# Shaping a minibinder to a helix and strand edge of a DNA methylase domain

The surface covered by this binder consists of a helix, the loop leading into it and the edge of a neighboring β-strand. It belongs to a Corynebacterium protein containing an adenine-specific DNA methylase domain, and the sequence shown may be just one domain. All structures and outcomes here come from computed predictions, with no affinity measured.

Target sequence: MSFDTLQQEQARLARLYQETADKMRGQRDGVVVTPVEIVDFQIRAIKNQLATMGKTLADPDVRIIDPFGGTGIYTARLLQTSGLTPLQTTELYHFRLLVLELDETAALMAEVNLRTVHRQLTGVNPVKRVVHRVDTFTLTDEDIDRLFQEGWE

Starting design, 88 residues: SRLERRLREAAEAYAAASDDDRSPTFDLSGAGSASLSRSASGEVDVVFSGRAADENTQKFEDDVAEILAEADDDELDDVAEIVNVTVN

A model of the two together, with the target as the first chain:
Amino acid sequence: MSFDTLQQEQARLARLYQETADKMRGQRDGVVVTPVEIVDFQIRAIKNQLATMGKTLADPDVRIIDPFGGTGIYTARLLQTSGLTPLQTTELYHFRLLVLELDETAALMAEVNLRTVHRQLTGVNPVKRVVHRVDTFTLTDEDIDRLFQEGWE
Amino acid sequence: SRLERRLREAAEAYAAASDDDRSPTFDLSGAGSASLSRSASGEVDVVFSGRAADENTQKFEDDVAEILAEADDDELDDVAEIVNVTVN
């Protein structure tokens, strides 16, 4: 499946979430979903900055945190555009990926989205939940470290 | 570059059209912002901002997305090389 097709899938998922949230709440309540083109550009810039530090997404000391995950579009696109091998992808997913999202609907959609992407990229289902329903503003650095270790199935 | 100019012009037009106490400037360094920081144990944390845009900037983000969608890889690479992710 081409990267263009994967981008379109994530854009469609983001629009579905926005429409679903509006419908369930009976009005637009200010839910904001970042367009996939902006997400992809930001990932490009992040990879360039990591490269100036001599690092890539494959490095085991590089961690990925999305503290307001929404549908998981940032981390899904990061995985899809990473250029990692399937083995590197599953290692990043299980050990170095953290998504925080307090909204129940968004968190469910994010976990489903990310599990689907992992399956698409590696051929296997993950064995760890990477989306956590927590209030980001209540967390300490120690809480973040702990959450990276939680979620094993 | 041509892409940088288009993005900057879009941001300036949006800022000019908004109320005085509201000036959402498109930050090309973030483009919806993220940061790199070091954890206490020395990891490099890539932290995405879930608050990169508020509800009032959705149309602006859609306009920026259209500009980015029209750009080719060379244009995107040029702007991405000069856009710095915040490093803490």

The binder's second strand pairs with the target's strand through backbone hydrogen bonds from binder Val44, Val46 and Phe48. Its second and third helices lie against the target's helix, around Ile38, Phe41 and Arg44. Substitutions always refer to the binder, and each variant is made from, and compared with, the best design so far.

## The helical face and the paired strand

When p.Ser33Glu + p.Ala65Phe + p.Glu81Ala is modeled, the complex with the target is destabilized. Phe65 meets the same target residues as alanine, Pro35 and Glu37, so its ring gains no new partner. Positions 33 and 81 remain marginal, while binder Val46 and Val47 lose packing against target Leu50 and Ile65, respectively. The binder may sit slightly differently, but no single substitution can be blamed.

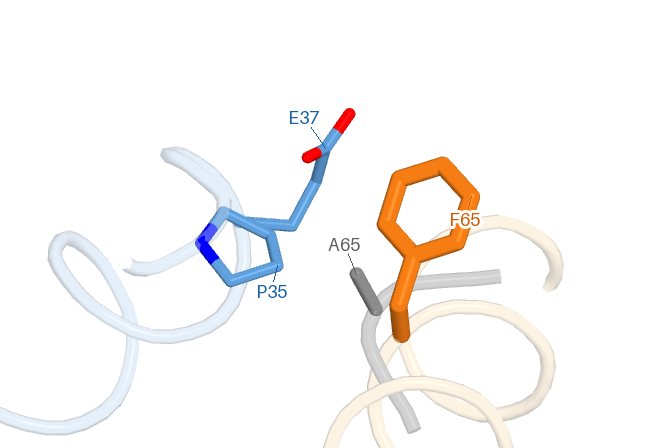
Position 65 in p.Ala65Phe beside target Pro35 and Glu37, with the old side chain gray, the new one orange and target residues blue. The close-ups each come from a single predicted structure, whose polar contacts are dashed; only those that persist from model to model count as bonds in the text.

The predicted affinity of the p.Leu36Asp + p.Phe48Lys + p.Val83Thr variant, set against the starting design, comes out far behind. No reliable bound arrangement emerges, so only the old contacts can be read. Binder Phe48 lies among target Ile43, Ile46, Ile64, Tyr74 and Leu78, and binder Leu36 rests on target Gln49 and Leu50. Placing charges in these largely nonpolar surroundings probably costs more than the change at the peripheral Val83.

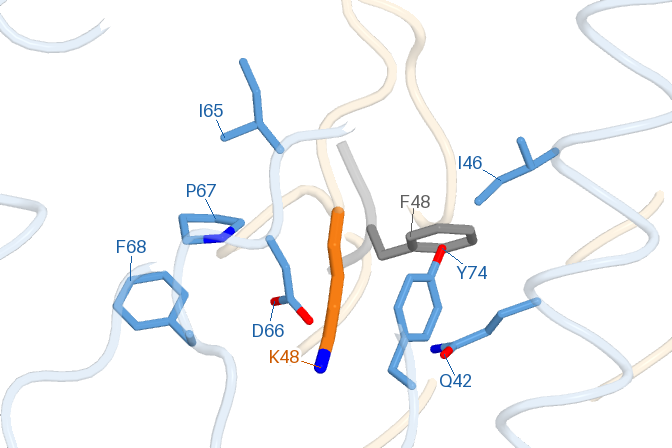
The p.Phe48Lys substitution with target Gln42, Ile46, Ile65, Asp66, Pro67, Phe68 and Tyr74.

With p.Gly30Leu + p.Ala65Arg + p.Ala80Asp in place, the target is predicted to be engaged far worse than by the starting design. Leu30 loses the hydrogen bond that the glycine backbone makes to target Gln42, and Arg65 keeps target Glu37 but leaves Pro35. Asp80 gives up alanine's packing on target Phe41, Arg44 and Ala45. A carboxylate plausibly fits badly where a methyl group nestles between helices, although all three changes may contribute.

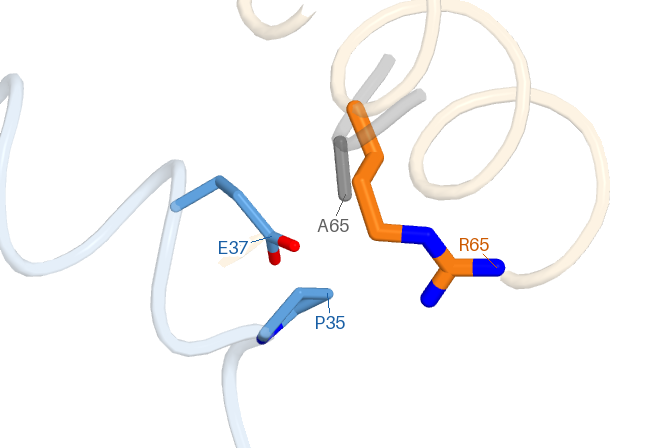
The p.Ala65Arg substitution near target Pro35 and Glu37.

Predicted binding to the target under p.Glu81Lys is improved. Both glutamate and lysine only graze target Asn48, so direct contacts do not explain the gain. Reversing the charge may help through longer-range electrostatics or through the binder's own third helix. Lys81 is carried forward.

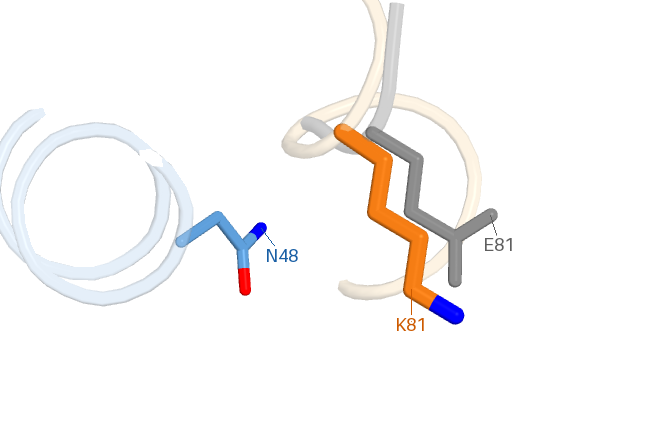
The p.Glu81Lys substitution beside target Asn48.

## Loops and neighboring side chains

In the model, p.Arg51Lys + p.Asp54Pro + p.Gln58Phe leaves binding to the target essentially unchanged. Position 51 loses a faint contact with target Val32, position 54 has no lasting partner in either form, and Phe58 rests on Val32 as glutamine does. This edge of the interface appears tolerant, and the substitutions are not kept.

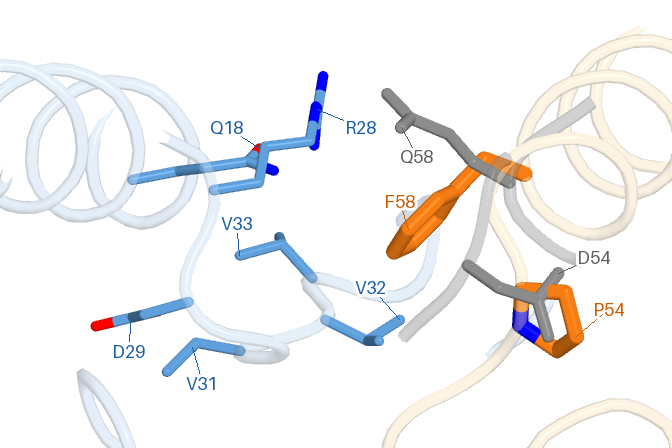
The p.Gln58Phe and p.Asp54Pro substitutions with target Gln18, Arg28, Asp29, Val31, Val32 and Val33.

As for p.Arg5Glu + p.Asp45Glu, the binder is predicted to end up binding worse. Position 5 is away from the target, and Glu45 retains aspartate's salt bridge to target Arg63 and its packing on Ile65. However, binder Leu28, Val46 and Val47 lose nonpolar contacts, even as Leu36 and Val85 reach target Ile46. The longer acid may nudge the paired strand, or Glu5 may act indirectly on the fold.

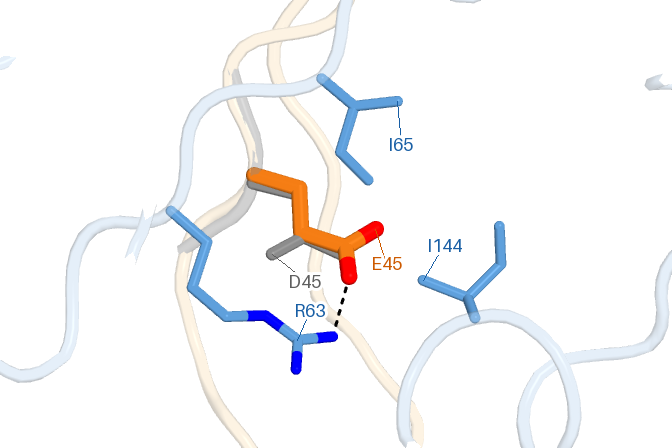
The p.Asp45Glu substitution with target Arg63, Ile65 and Ile144.

When p.Arg51Phe is modeled, the stability of the complex is largely unaffected. Arginine only brushes target Val32, and phenylalanine finds no consistent partner. A hydrophobic ring seems to offer little when the loop does not hold it against the target, and Arg51 stays.

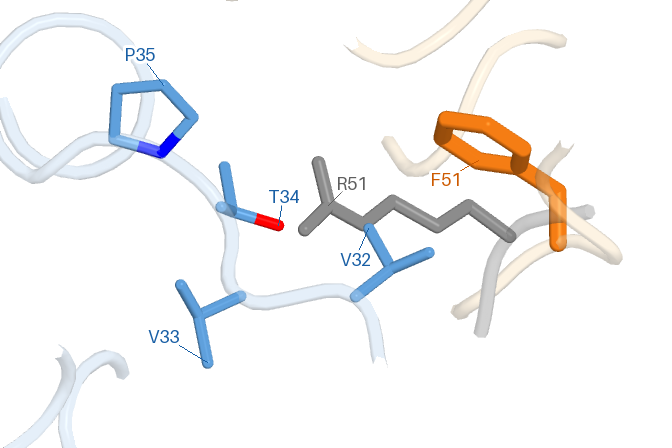
The p.Arg51Phe substitution near target Val32, Val33, Thr34 and Pro35.

The computed affinity of the p.Val83Tyr variant, set against the best design so far, comes out about even. Valine at this point packs against target Phe41 and Ala45, and tyrosine does the same. The site evidently has room for a ring without rewarding it, so Val83 remains.

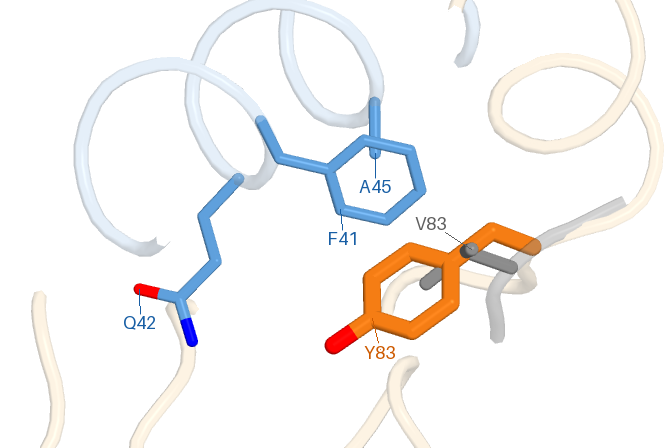
The p.Val83Tyr substitution with target Phe41, Gln42 and Ala45.

## Around the target's helix and Arg63

With p.Leu36Ala + p.Asp54Gln + p.Leu76Lys in place, the modeled binder engages the target far worse than the best design so far does. Ala36 still touches target Gln49 but no longer reaches Leu50. Lys76 keeps leucine's contacts with target Phe41 and Arg44, yet brings a positive charge close to that arginine. Since position 54 stays clear of the target, lost packing and charge repulsion are the likely causes, in unknown proportion.

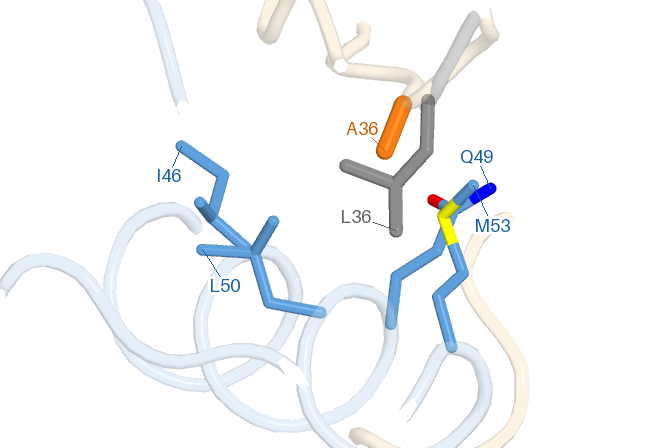
The p.Leu36Ala substitution with target Ile46, Gln49, Leu50 and Met53.

Binding to the target under p.Glu43Arg is predicted to be improved. Glutamate lies against target Asp61 and Arg63, whereas arginine leaves Asp61 and forms a salt bridge with target Asp145. That pairing, perhaps with relief from having two acids side by side, appears to outweigh the like charge of nearby Arg63. Binder Arg38 also gains packing on target Met53, and the backbone of binder Ala80 hydrogen-bonds to target Asn48. Arg43 is retained.

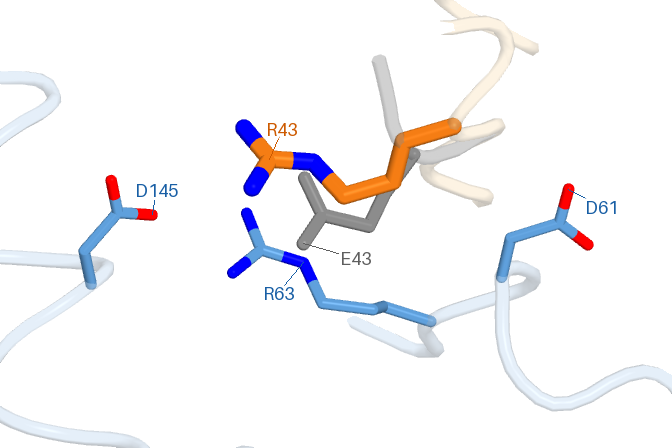
The p.Glu43Arg substitution with target Asp61, Arg63 and Asp145.

The combination p.Ala65Val + p.Leu76Phe + p.Val87Tyr greatly weakens predicted binding to the target. Val65 adds a contact with target Ile38, and Phe76 keeps its predecessor's partners while gaining a backbone hydrogen bond to target Asn48. But Tyr87 trades packing on target Gln49 for a glancing touch on Met53, and binder Leu68 and Ala69 lose target Glu37. The added bulk may displace the helices, a reminder that new contacts need not mean a better fit.

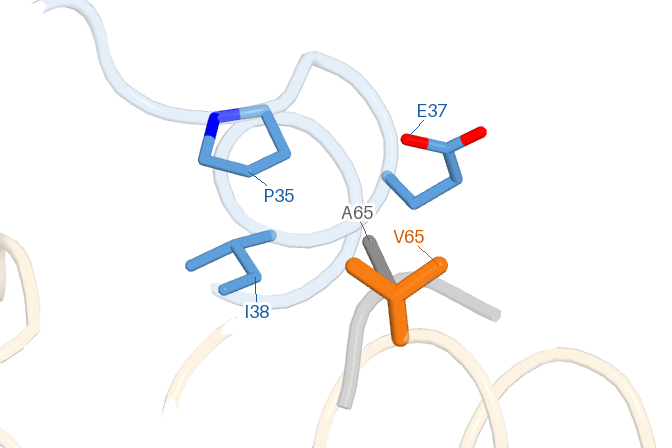
The p.Ala65Val substitution with target Pro35, Glu37 and Ile38.

As for p.Ala11Gln + p.Gly50Pro + p.Val85Ile, the binder ends up binding better in the prediction. Pro50 packs against target Phe68, which glycine scarcely reaches, and may also stiffen its loop. Ile85 offers a little more nonpolar surface to valine's partners, target Ala45 and Gln49, while position 11 stays off the interface. Their separate effects are unknown, and all three are carried forward.

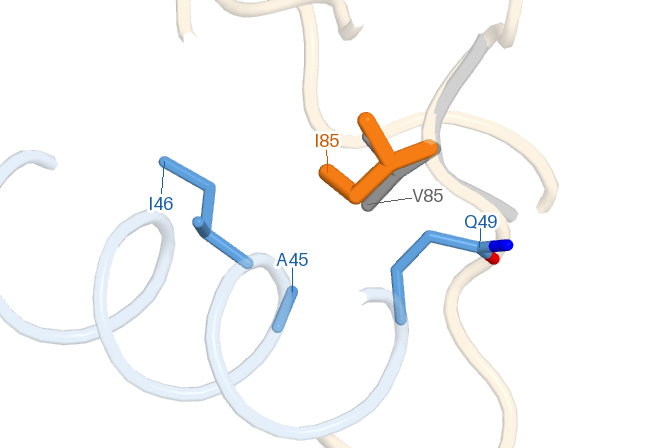
The p.Val85Ile substitution with target Ala45, Ile46 and Gln49.

When p.Asp45Tyr + p.Val47Met is modeled, the complex is about as stable as before. Tyr45 replaces the salt bridge to target Arg63 with a hydrogen bond and still lies against Ile65. Met47 shifts its position's contact from target Pro67 to Ile65. These look like even exchanges, suggesting that the salt bridge is replaceable, and neither is adopted.

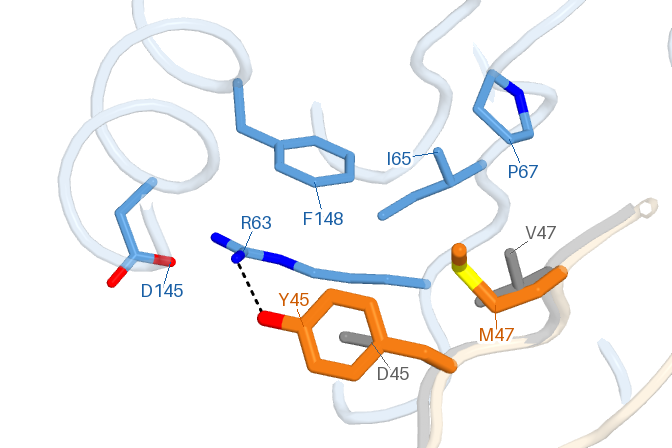
The p.Asp45Tyr and p.Val47Met substitutions with target Arg63, Ile65, Pro67, Asp145 and Phe148.

The predicted affinity of the p.Asp45Phe + p.Glu61Leu variant falls far behind that of the best design so far. Phe45 reaches target Phe148 but, unlike aspartate or tyrosine, has no polar group for target Arg63. Leu61 keeps glutamate's packing on target Pro35 and Ile38, while binder Phe48 loses target Ile46 and binder Arg38 loses Met53. Leaving Arg63 without its polar partner may matter, though removing the charge at position 61 could be just as costly.

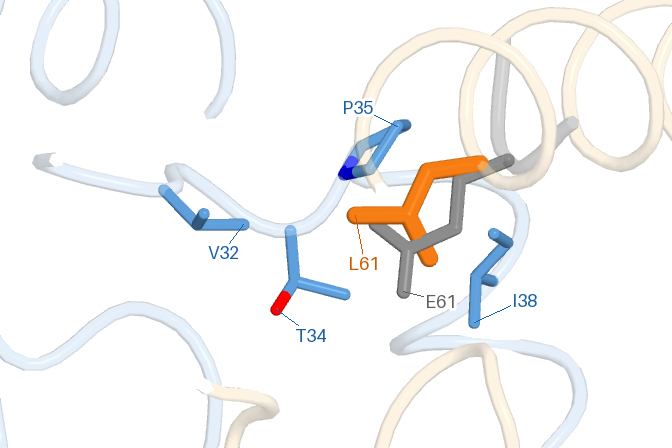
The p.Glu61Leu substitution with target Val32, Thr34, Pro35 and Ile38.

## The target's loop and the start of its helix

With p.Arg51Glu + p.Lys81Glu in place, predicted engagement of the target is worse than in the best design so far. Glu51 packs on target Val32 and hydrogen-bonds to Thr34, but the backbone bond from binder Ala80 to target Asn48 disappears. Because lysine outperforms glutamate when position 81 is changed alone, that reversal is the likelier cause.

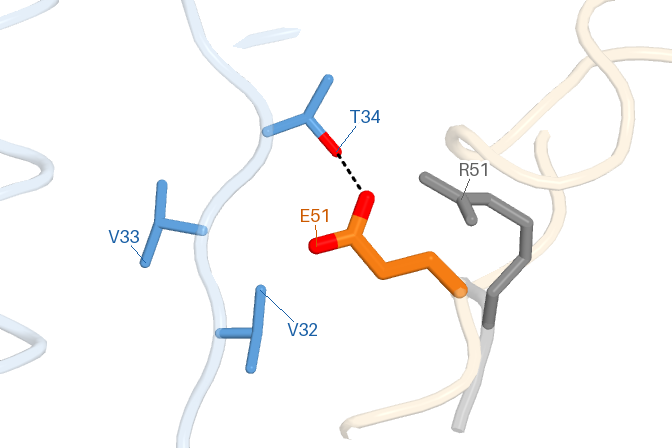
The p.Arg51Glu substitution with target Val32, Val33 and Thr34.

Modeled binding to the target under p.Arg38Val + p.Val47Ile + p.Ala65Thr is improved. Val38 largely withdraws from target Met53, Ile47 stays on target Pro67, and Thr65 keeps alanine's contacts with target Pro35 and Glu37. Binder Leu36 gains target Ile46 as binder Phe48 loses it. These exchanges do not clearly explain the gain, although valine and isoleucine generally favor β-strands and may steady the binder's sheet. All three are kept.

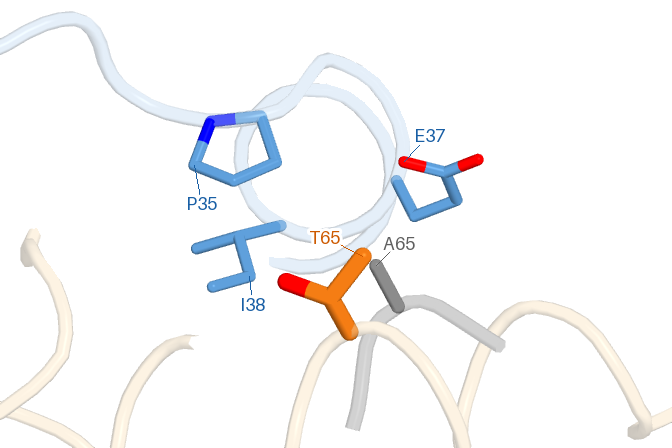
The p.Ala65Thr substitution with target Pro35, Glu37 and Ile38.

The pair p.Arg51Gly + p.Glu70Asp strengthens predicted binding to the target. Arginine by now packs on target Val32, whereas glycine only skims Val32 and Thr34, and position 70 has no stable target contact in either form. The gains appear elsewhere, in backbone hydrogen bonds from binder Ser33 and Ser49 to target Tyr74. Glycine may allow a loop shape unavailable to the other residues tried there, though a role for Asp70 cannot be excluded. Both are kept.

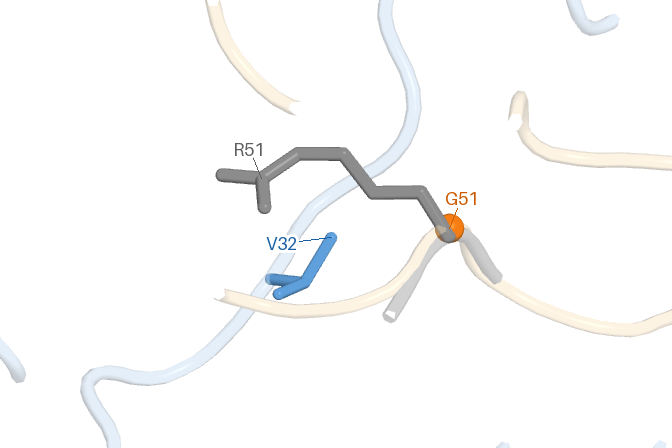
The p.Arg51Gly substitution beside target Val32.

## What the target wants from a binder

This last variant is the best overall, with a confidently modeled interface and far better predicted binding than the starting design. It carries p.Ala11Gln + p.Arg38Val + p.Glu43Arg + p.Val47Ile + p.Gly50Pro + p.Arg51Gly + p.Ala65Thr + p.Glu70Asp + p.Glu81Lys + p.Val85Ile.

Final design: SRLERRLREAQEAYAAASDDDRSPTFDLSGAGSASLSVSASGRVDVIFSPGAADENTQKFEDDVTEILADADDDELDDVAKIVNITVN

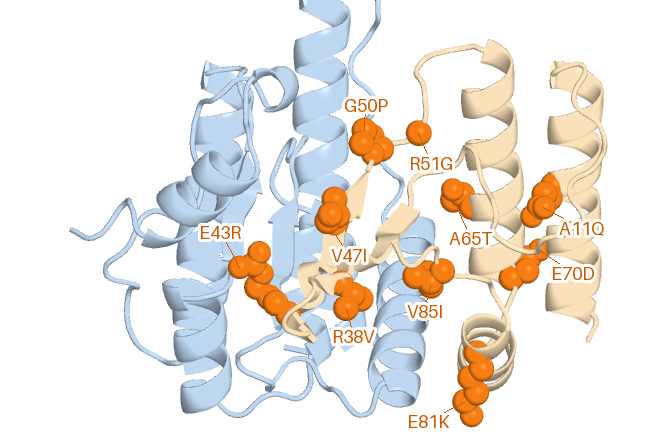
The whole final complex, with the target pale blue, the binder pale orange and side chains that differ from the start shown as orange spheres.

The predictions favor a binder that pairs a strand with the target's and covers the adjacent helix with nonpolar side chains. Binder Val44, Val46 and Phe48 supply the backbone pairing, with Phe48 against target Ile64, Tyr74 and Leu78. Binder Leu36 and Ile85 cover target Ile46 and Gln49, while Leu68, Leu76, Val79 and a small Ala80 surround target Phe41.

Around this core, the models favor binder Asp73 and Asp77 facing target Arg44, an arginine at 43 reaching target Asp145, and aspartate or possibly tyrosine at 45 for target Arg63. They also prefer lysine to glutamate at 81. The best design has threonine at 65 and a proline-glycine pair at 50 and 51, although these are tested only alongside other changes.

The predictions argue against charges at binder positions 36, 48, 76 and 80, shortening Leu36, and large side chains at 65, with the caution that each comes from a combined variant. Aromatic rings at 51 or 83 bring no predicted benefit.